# Fitting a nanobody to ribonuclease BN

The starting design is a 119-residue nanobody (VHH) directed at ribonuclease BN, and modelling gives it no settled position on that target. All structures and binding effects described here are computed, with nothing measured.

Target sequence: MSYRCTILGCGSSGGVPRIGMNWGSCDPDNPKNRRLRCSALIERTGSGGRTSVLIDTSPDFREQILSTRLTALDGVLYTHDHADHTHGIDDLRMVAFAMKKRVDVYFNRETGESLKTRFKYCFETPAGSPYMPMLNGHEIDGLKPIAIAGGGGTISAQPVIQCHGSIQSLGYRVSNLAYSPDINDIPPQSIPLLEGLDVWIVDALRHTPHESHFSVKQALAWVERLKPKRTILTHMTSELDYETLVRQLPEGVEPAYDGMMISFT

Starting nanobody: EVQLVESGGGVVQPGGSLRLSCAASGFSLDDYDNYWYRQAAGIERELIASISFADEIYYVDSVKGRFTISRDNSENTMYLQMNSLRAEDTGLYYCATMDPLDRHAEPVWGQGTLVTVSS

A model of the two together, with the target as the first chain:
Amino acid sequence: MSYRCTILGCGSSGGVPRIGMNWGSCDPDNPKNRRLRCSALIERTGSGGRTSVLIDTSPDFREQILSTRLTALDGVLYTHDHADHTHGIDDLRMVAFAMKKRVDVYFNRETGESLKTRFKYCFETPAGSPYMPMLNGHEIDGLKPIAIAGGGGTISAQPVIQCHGSIQSLGYRVSNLAYSPDINDIPPQSIPLLEGLDVWIVDALRHTPHESHFSVKQALAWVERLKPKRTILTHMTSELDYETLVRQLPEGVEPAYDGMMISFT
Amino acid sequence: EVQLVESGGGVVQPGGSLRLSCAASGFSLDDYDNYWYRQAAGIERELIASISFADEIYYVDSVKGRFTISRDNSENTMYLQMNSLRAEDTGLYYCATMDPLDRHAEPVWGQGTLVTVSS
């Protein structure tokens, strides 16, 4: 069994640089500082091919998917309903067309209601309309794992409830890798789901505290408690220069960059 | 040049059957959303059945269970099998296609084939 996670975007909601050419503290000459909005691709390779599962459809979805050369997605998992995680949803219709099949997407109740309100045409055909929807929406059943089958076998994604300011978001665990974007605290019932990790990809927005995201210091405190073998920081603002972080972070912890590939079992 | 040509219409008794064909040229039917509409005298065209680029099928309630839409990609032809025909099914039947990726696309229409259900 062979899994791979590709980080398709590791920037904060405005990306790096922000519109207005604001690089902040990031060296503009280092390509690892150019950060698209957060999304990750998890793939499983088997004798029948690959199973591909995308986490979130960022506003950079088209560029991100073209970079992978994928022509199909076996499923899409949503973490929550904020714009920087959802606004690429319309371009899933190009994937549906390429694979001749509606794309299966998964969300909790709150996210699903938000998406079906904002993008109803993706899910339902209005009466009398010739337009056909391109997505199959699936509400996640509590905290049950989501089984997504494909050519590479099944990817089982465990939802992990996370605090995200005044709302909750979902992280996802696949085997010994967890992806935890948009998080400022871990509720007690979620802690066991984040133990025994080989790889933890986790939100670290900036150095100073934020009401809805971990700071670098807060993320590192949780790394000390959970002790994953490897930690990769994501959802980073322009305050966090790549090379500066590489030099400052403890052993076993590294910043993400767009296109980073992580093999795991 | 994109063209749709319907055939198979005719006169049939109530309870009878007809099979309509829609032959396409200039494009592949399975890359488009495909439709059957009908138009009775003095009434606007109504959608009655469709098959999407992804082979998802829709029927209006008045024909569900009686009509079957299908597509043969090797012949680039769409069909409408009409069973248990009723007088109210009388009308001009059109096939149409629409680009599923263009929200502002206008349908491409055939010229229609007449179905008359009378005793």

Residues are numbered sequentially along each chain, without an antibody numbering scheme. Each variant is built on the best design so far, called the template, and compared with it. Substitutions are always in the nanobody.

## Side chains of the three CDR loops

The first variant combines F53→S and A54→W, removing one aromatic ring from CDR2 and adding another next door. Neither original residue has a known partner. This variant is predicted to be a weaker binder than the template. Its placement is also uncertain, so contacts cannot explain the difference.

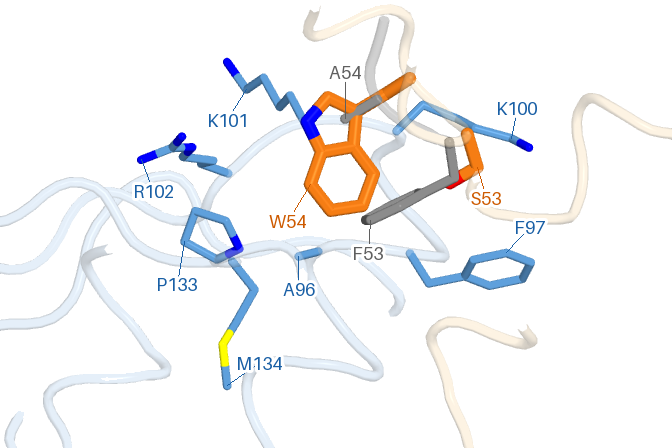
F53→S and A54→W, with old side chains in gray, new ones in orange, and target residues including F97, K100 and M134 in blue. These views use one predicted model apiece and draw its polar contacts as dashes; the text goes by what most predictions agree on, which may be fewer bonds.

In CDR1, D31→N turns an acid with no defined contacts into a neutral amide. Predicted binding holds at about the same level. The nanobody still lacks a reliable pose, and the template keeps D31.

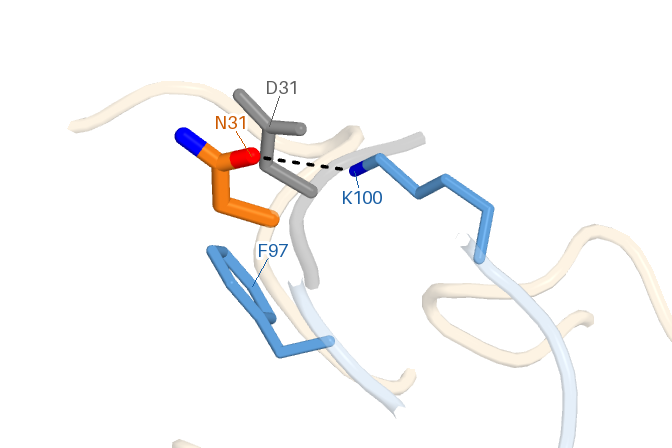
D31→N beside target F97 and K100.

R103→D reverses a charge in CDR3, again at a residue whose partners are undefined. The variant is computed to be affinity-lowering and is dropped. Without a dependable pose, no structural reason can be given.

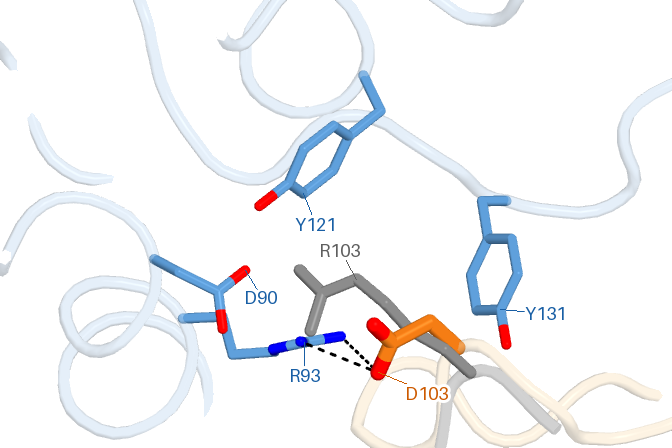
R103→D with target D90, R93, Y121 and Y131.

D33→W replaces a small CDR1 acid, also without assigned contacts, with a large aromatic. When it enters the template, predicted binding is greatly improved. The nanobody now has a defined pose, with W33 lying against Y131, M132 and M134 of a target loop. The broad indole probably anchors the complex by covering nonpolar surface where an aspartate would be costly to bury. W33 is carried forward.

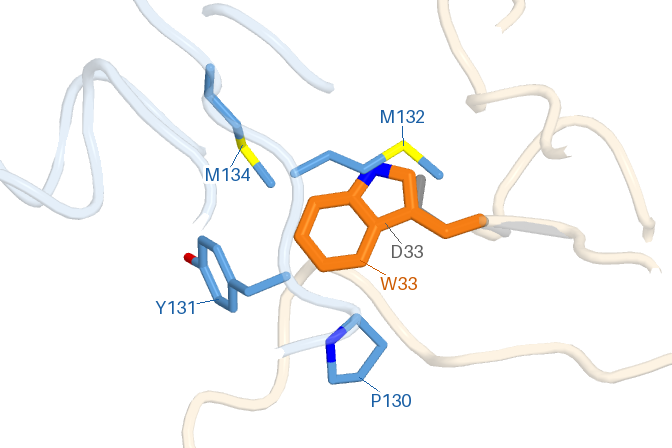
D33→W with target P130, Y131, M132 and M134.

## Contacts with the target helix and neighbouring loops

The next variant pairs R103→P with P107→T in CDR3. The binder's R103 forms a salt bridge with D90 on a target helix, though it also lies near the positive target R93. Binder P107 only grazes target P130. The variant is expected to bind more weakly than the template. Neither new residue keeps a consistent contact. Losing the salt bridge is a plausible cause, but the two substitutions are not tested apart.

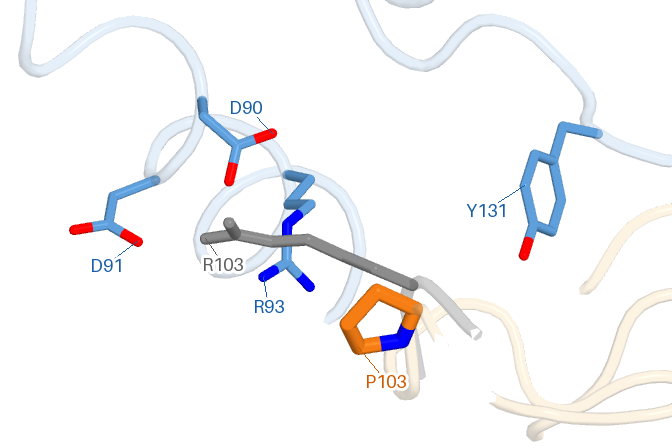
R103→P with target D90, D91, R93 and Y131.

D31→W and E56→Q remove acids from CDR1 and CDR2. In the template, D31 touches target F97 and pairs with the charge of target K100, while E56 rests against target R102 in another salt bridge. Modelled binding worsens. The new side chains touch the same partners, but both salt bridges disappear, as does the contact of binder S52 with target M132. Binder D30 takes over the pairing with target K100, apparently without making up the loss.

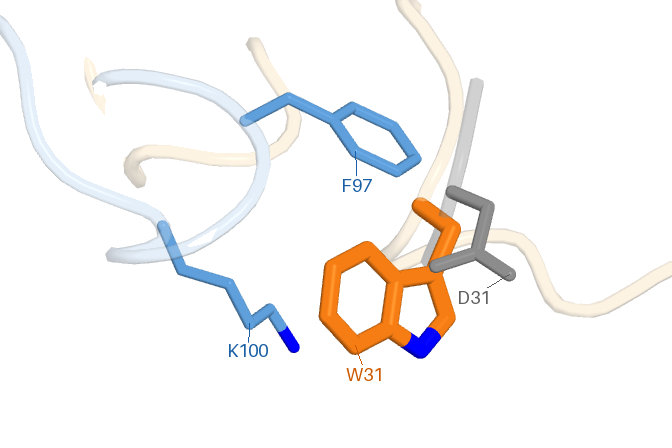
D31→W beside target F97 and K100.

W33→V, S50→Y and L101→I alter all three CDRs. Binder W33 covers target Y131, M132 and M134, and S50 just reaches that same M132. Binder L101 meets M94 and F97 on the target helix and makes a backbone hydrogen bond to target R93. The combination is predicted to lower affinity. V33 reaches only target M132, Y50 finds no lasting partner, and I101 keeps the nonpolar contacts without the hydrogen bond. Binder F53 replaces Y35 against target M132, and binder R103 gains target Y121. Shrinking the tryptophan probably hurts, though its share is not isolated.

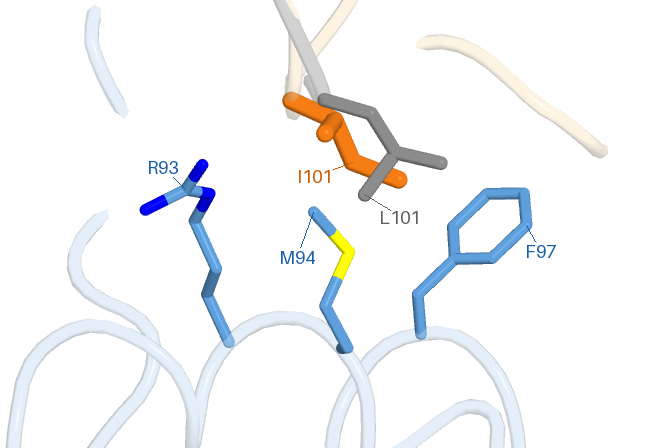
L101→I with target R93, M94 and F97.

Y35→T, F53→L and R103→H also span the three loops. Binder Y35 hydrogen-bonds to the backbone of target P130 and touches target P130 and M132. Binder F53 sits among target A96, F97, K100 and M134, and binder R103 pairs with target D90. With these substitutions in the template, computed binding is severely weakened. The nanobody can no longer be placed reliably, perhaps because several separate supports are disturbed together.

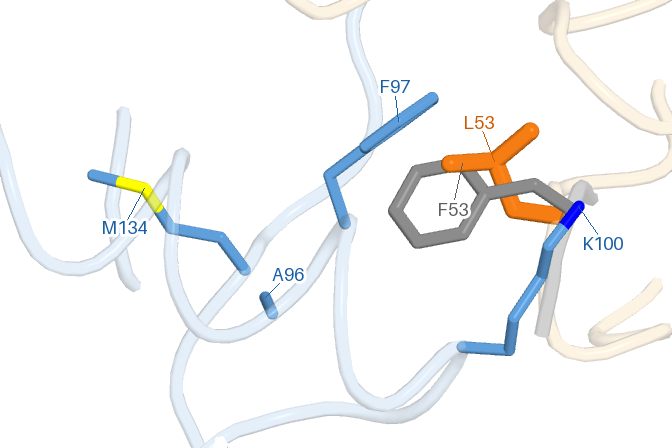
F53→L among target A96, F97, K100 and M134.

D31→N returns, now on the W33 template, where the aspartate contacts target F97 and forms a salt bridge with target K100. This variant is predicted to bind about as well as the template, which stays unchanged. N31 still meets target F97 and hydrogen-bonds to the lysine, so a neutral polar partner seems sufficient here.

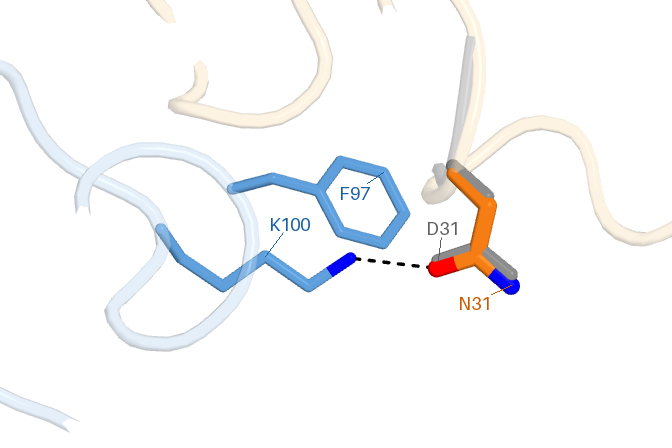
D31→N with target F97 and K100.

## Along the target loop from P130 to M134

D31→N next appears alongside Y35→H and P107→L. The aspartate faces target F97 and K100, the tyrosine engages target P130 and M132, and the proline brushes target P130. Predicted binding improves, and all three substitutions join the template. N31 again hydrogen-bonds to target K100, and H35 preserves the tyrosine's contacts, including its hydrogen bond. L107 sits more fully against target P130, and binder S50 settles against target M132. Since D31→N alone changes little, the gain probably comes from position 35, position 107 or both.

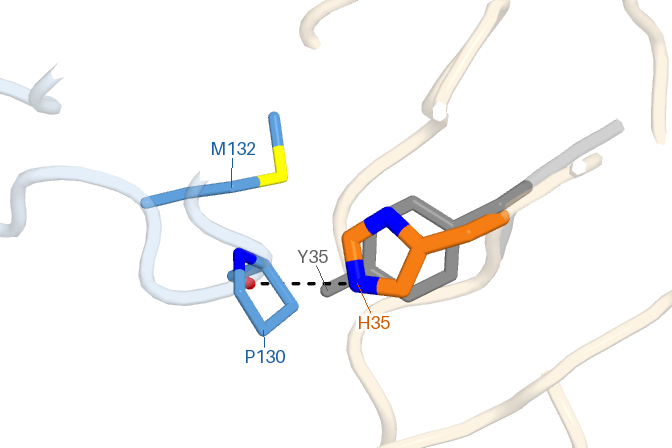
Y35→H beside target P130 and M132.

Y58→R changes a CDR2 residue with no regular partner, while M98→L changes a CDR3 residue touching target P130. The pair is computed to be affinity-enhancing and is carried forward. R58 reaches target M132 and P133, and L98 touches target Y131 as well as P130. Binder E56 shifts its packing from target R102 to M132, which binder H35 releases. Wider coverage of the loop may outweigh the repulsion expected between R58 and the nearby target R102.

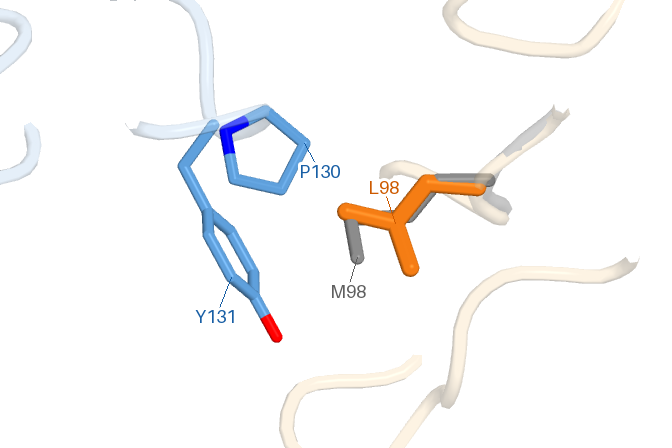
M98→L beside target P130 and Y131.

L107→Y puts an aromatic ring where leucine meets target P130. When it is introduced, modelled binding is weakened. The tyrosine still contacts the proline, but binder A105 loses its backbone hydrogen bond to target Y131. The bulkier side chain may displace CDR3, showing how a substitution can keep its own contact while costing a neighbour's.

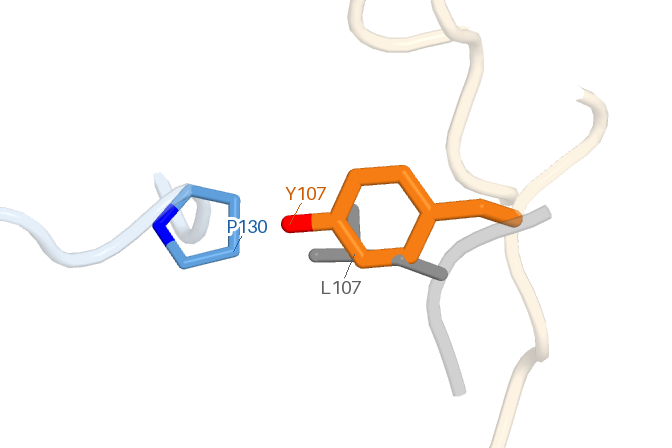
L107→Y beside target P130.

## Around target F97 and Y131

F53→L and L98→F exchange side-chain types between CDR2 and CDR3. The template's F53 contacts target A96, F97, K100 and M134, and its L98 contacts target P130 and Y131. The variant is predicted to be a weaker binder. L53 retains only target F97, whereas F98 keeps the leucine's partners. Several surrounding contacts rearrange, and the backbone hydrogen bond from binder A105 is lost again. Leucine may be too small to span helix and loop at position 53, and phenylalanine may crowd CDR3.

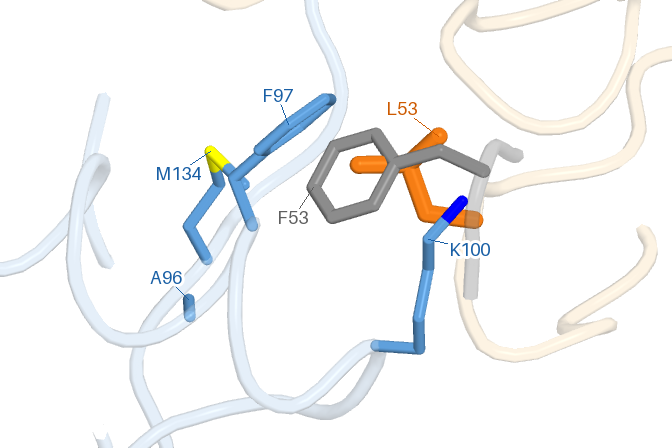
F53→L with target A96, F97, K100 and M134.

L98→F is now paired with L101→D. The first leucine lies against target P130 and Y131, and the second against target M94 and F97, with a backbone hydrogen bond to target R93. Expected binding worsens sharply. F98 loses target P130, and D101 keeps the hydrogen bond but loses target F97. Binder W33 and F53 both leave target M134, although a few contacts form elsewhere. A charge against the helix's nonpolar face is a likely problem, but the aspartate is not tested alone.

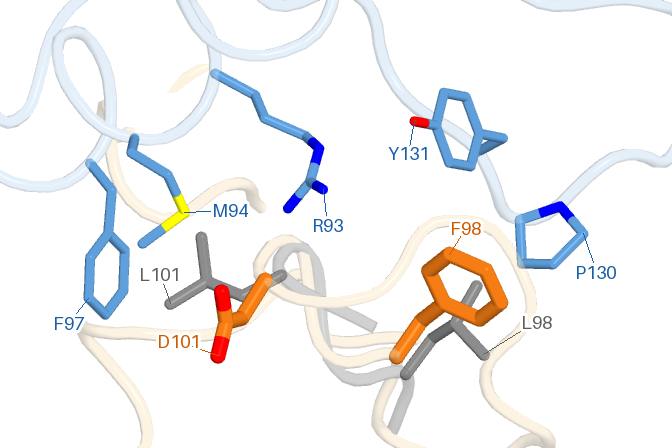
L101→D and L98→F with target R93, M94, F97, P130 and Y131.

P100→R and P100's CDR3 neighbour three residues along, through R103→T, change together. The proline rests on target F97, and the template's R103 lies against target D90 in a salt bridge. This variant is computed to be strongly affinity-lowering. R100 has no stable partner, T103 only skims target Y131, and binder A105 loses its hydrogen bond. New contacts from binder D30 and A54 to target K100 and K101 seem insufficient to offset this. Removing the proline may also loosen CDR3.

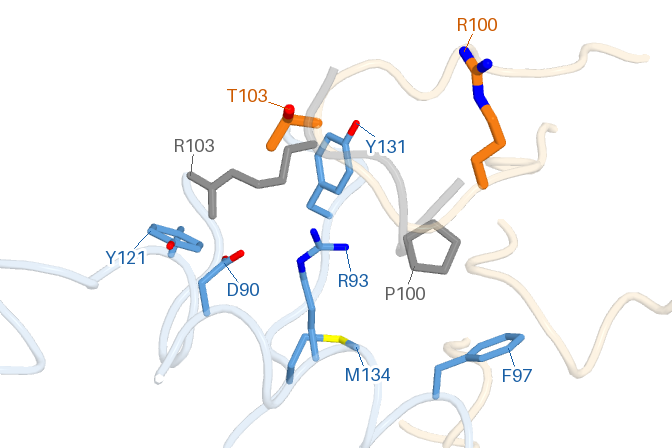
R103→T and P100→R with target residues including D90, R93, F97 and Y131.

## The interface as a whole

The best design carries D31→N, D33→W, Y35→H, Y58→R, M98→L and P107→L. It is predicted to bind far better than the start, with a confidently modelled interface.

Final nanobody: EVQLVESGGGVVQPGGSLRLSCAASGFSLDNYWNHWYRQAAGIERELIASISFADEIRYVDSVKGRFTISRDNSENTMYLQMNSLRAEDTGLYYCATLDPLDRHAELVWGQGTLVTVSS

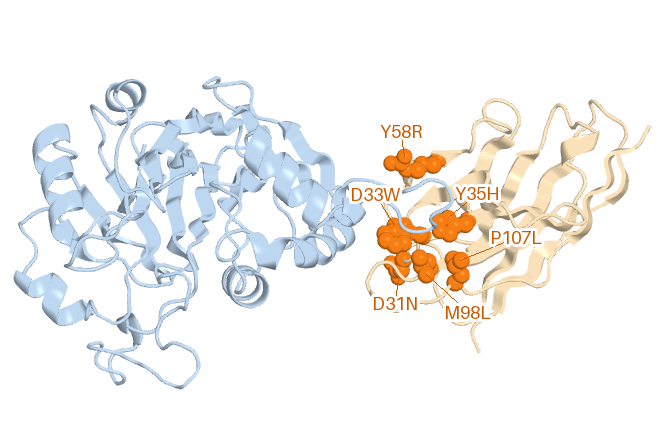
The final complex, with the target in pale blue, the binder in pale orange and side chains that differ from the start as orange spheres.

The predictions favor broad nonpolar coverage of the target loop from P130 to M134. The clearest evidence is for tryptophan at binder position 33. Leucines at 98 and 107, a hydrogen-bonding histidine at 35 and a long arginine at 58 extend that coverage, although each arrives together with other substitutions.

At the target helix, the favored binder keeps an aromatic F53 reaching from helix to loop, nonpolar P100 and L101 against target F97, and a positive R103 opposite target D90. Toward the edge, either aspartate or asparagine at binder position 31 suits target K100, and an acid at 56 pairs with target R102.

The predictions disfavor tyrosine at binder position 107. They also disfavor combinations that shrink W33 or F53, put phenylalanine at 98 or an acid at 101, replace P100 or R103, or strip the polar interactions from both 31 and 56.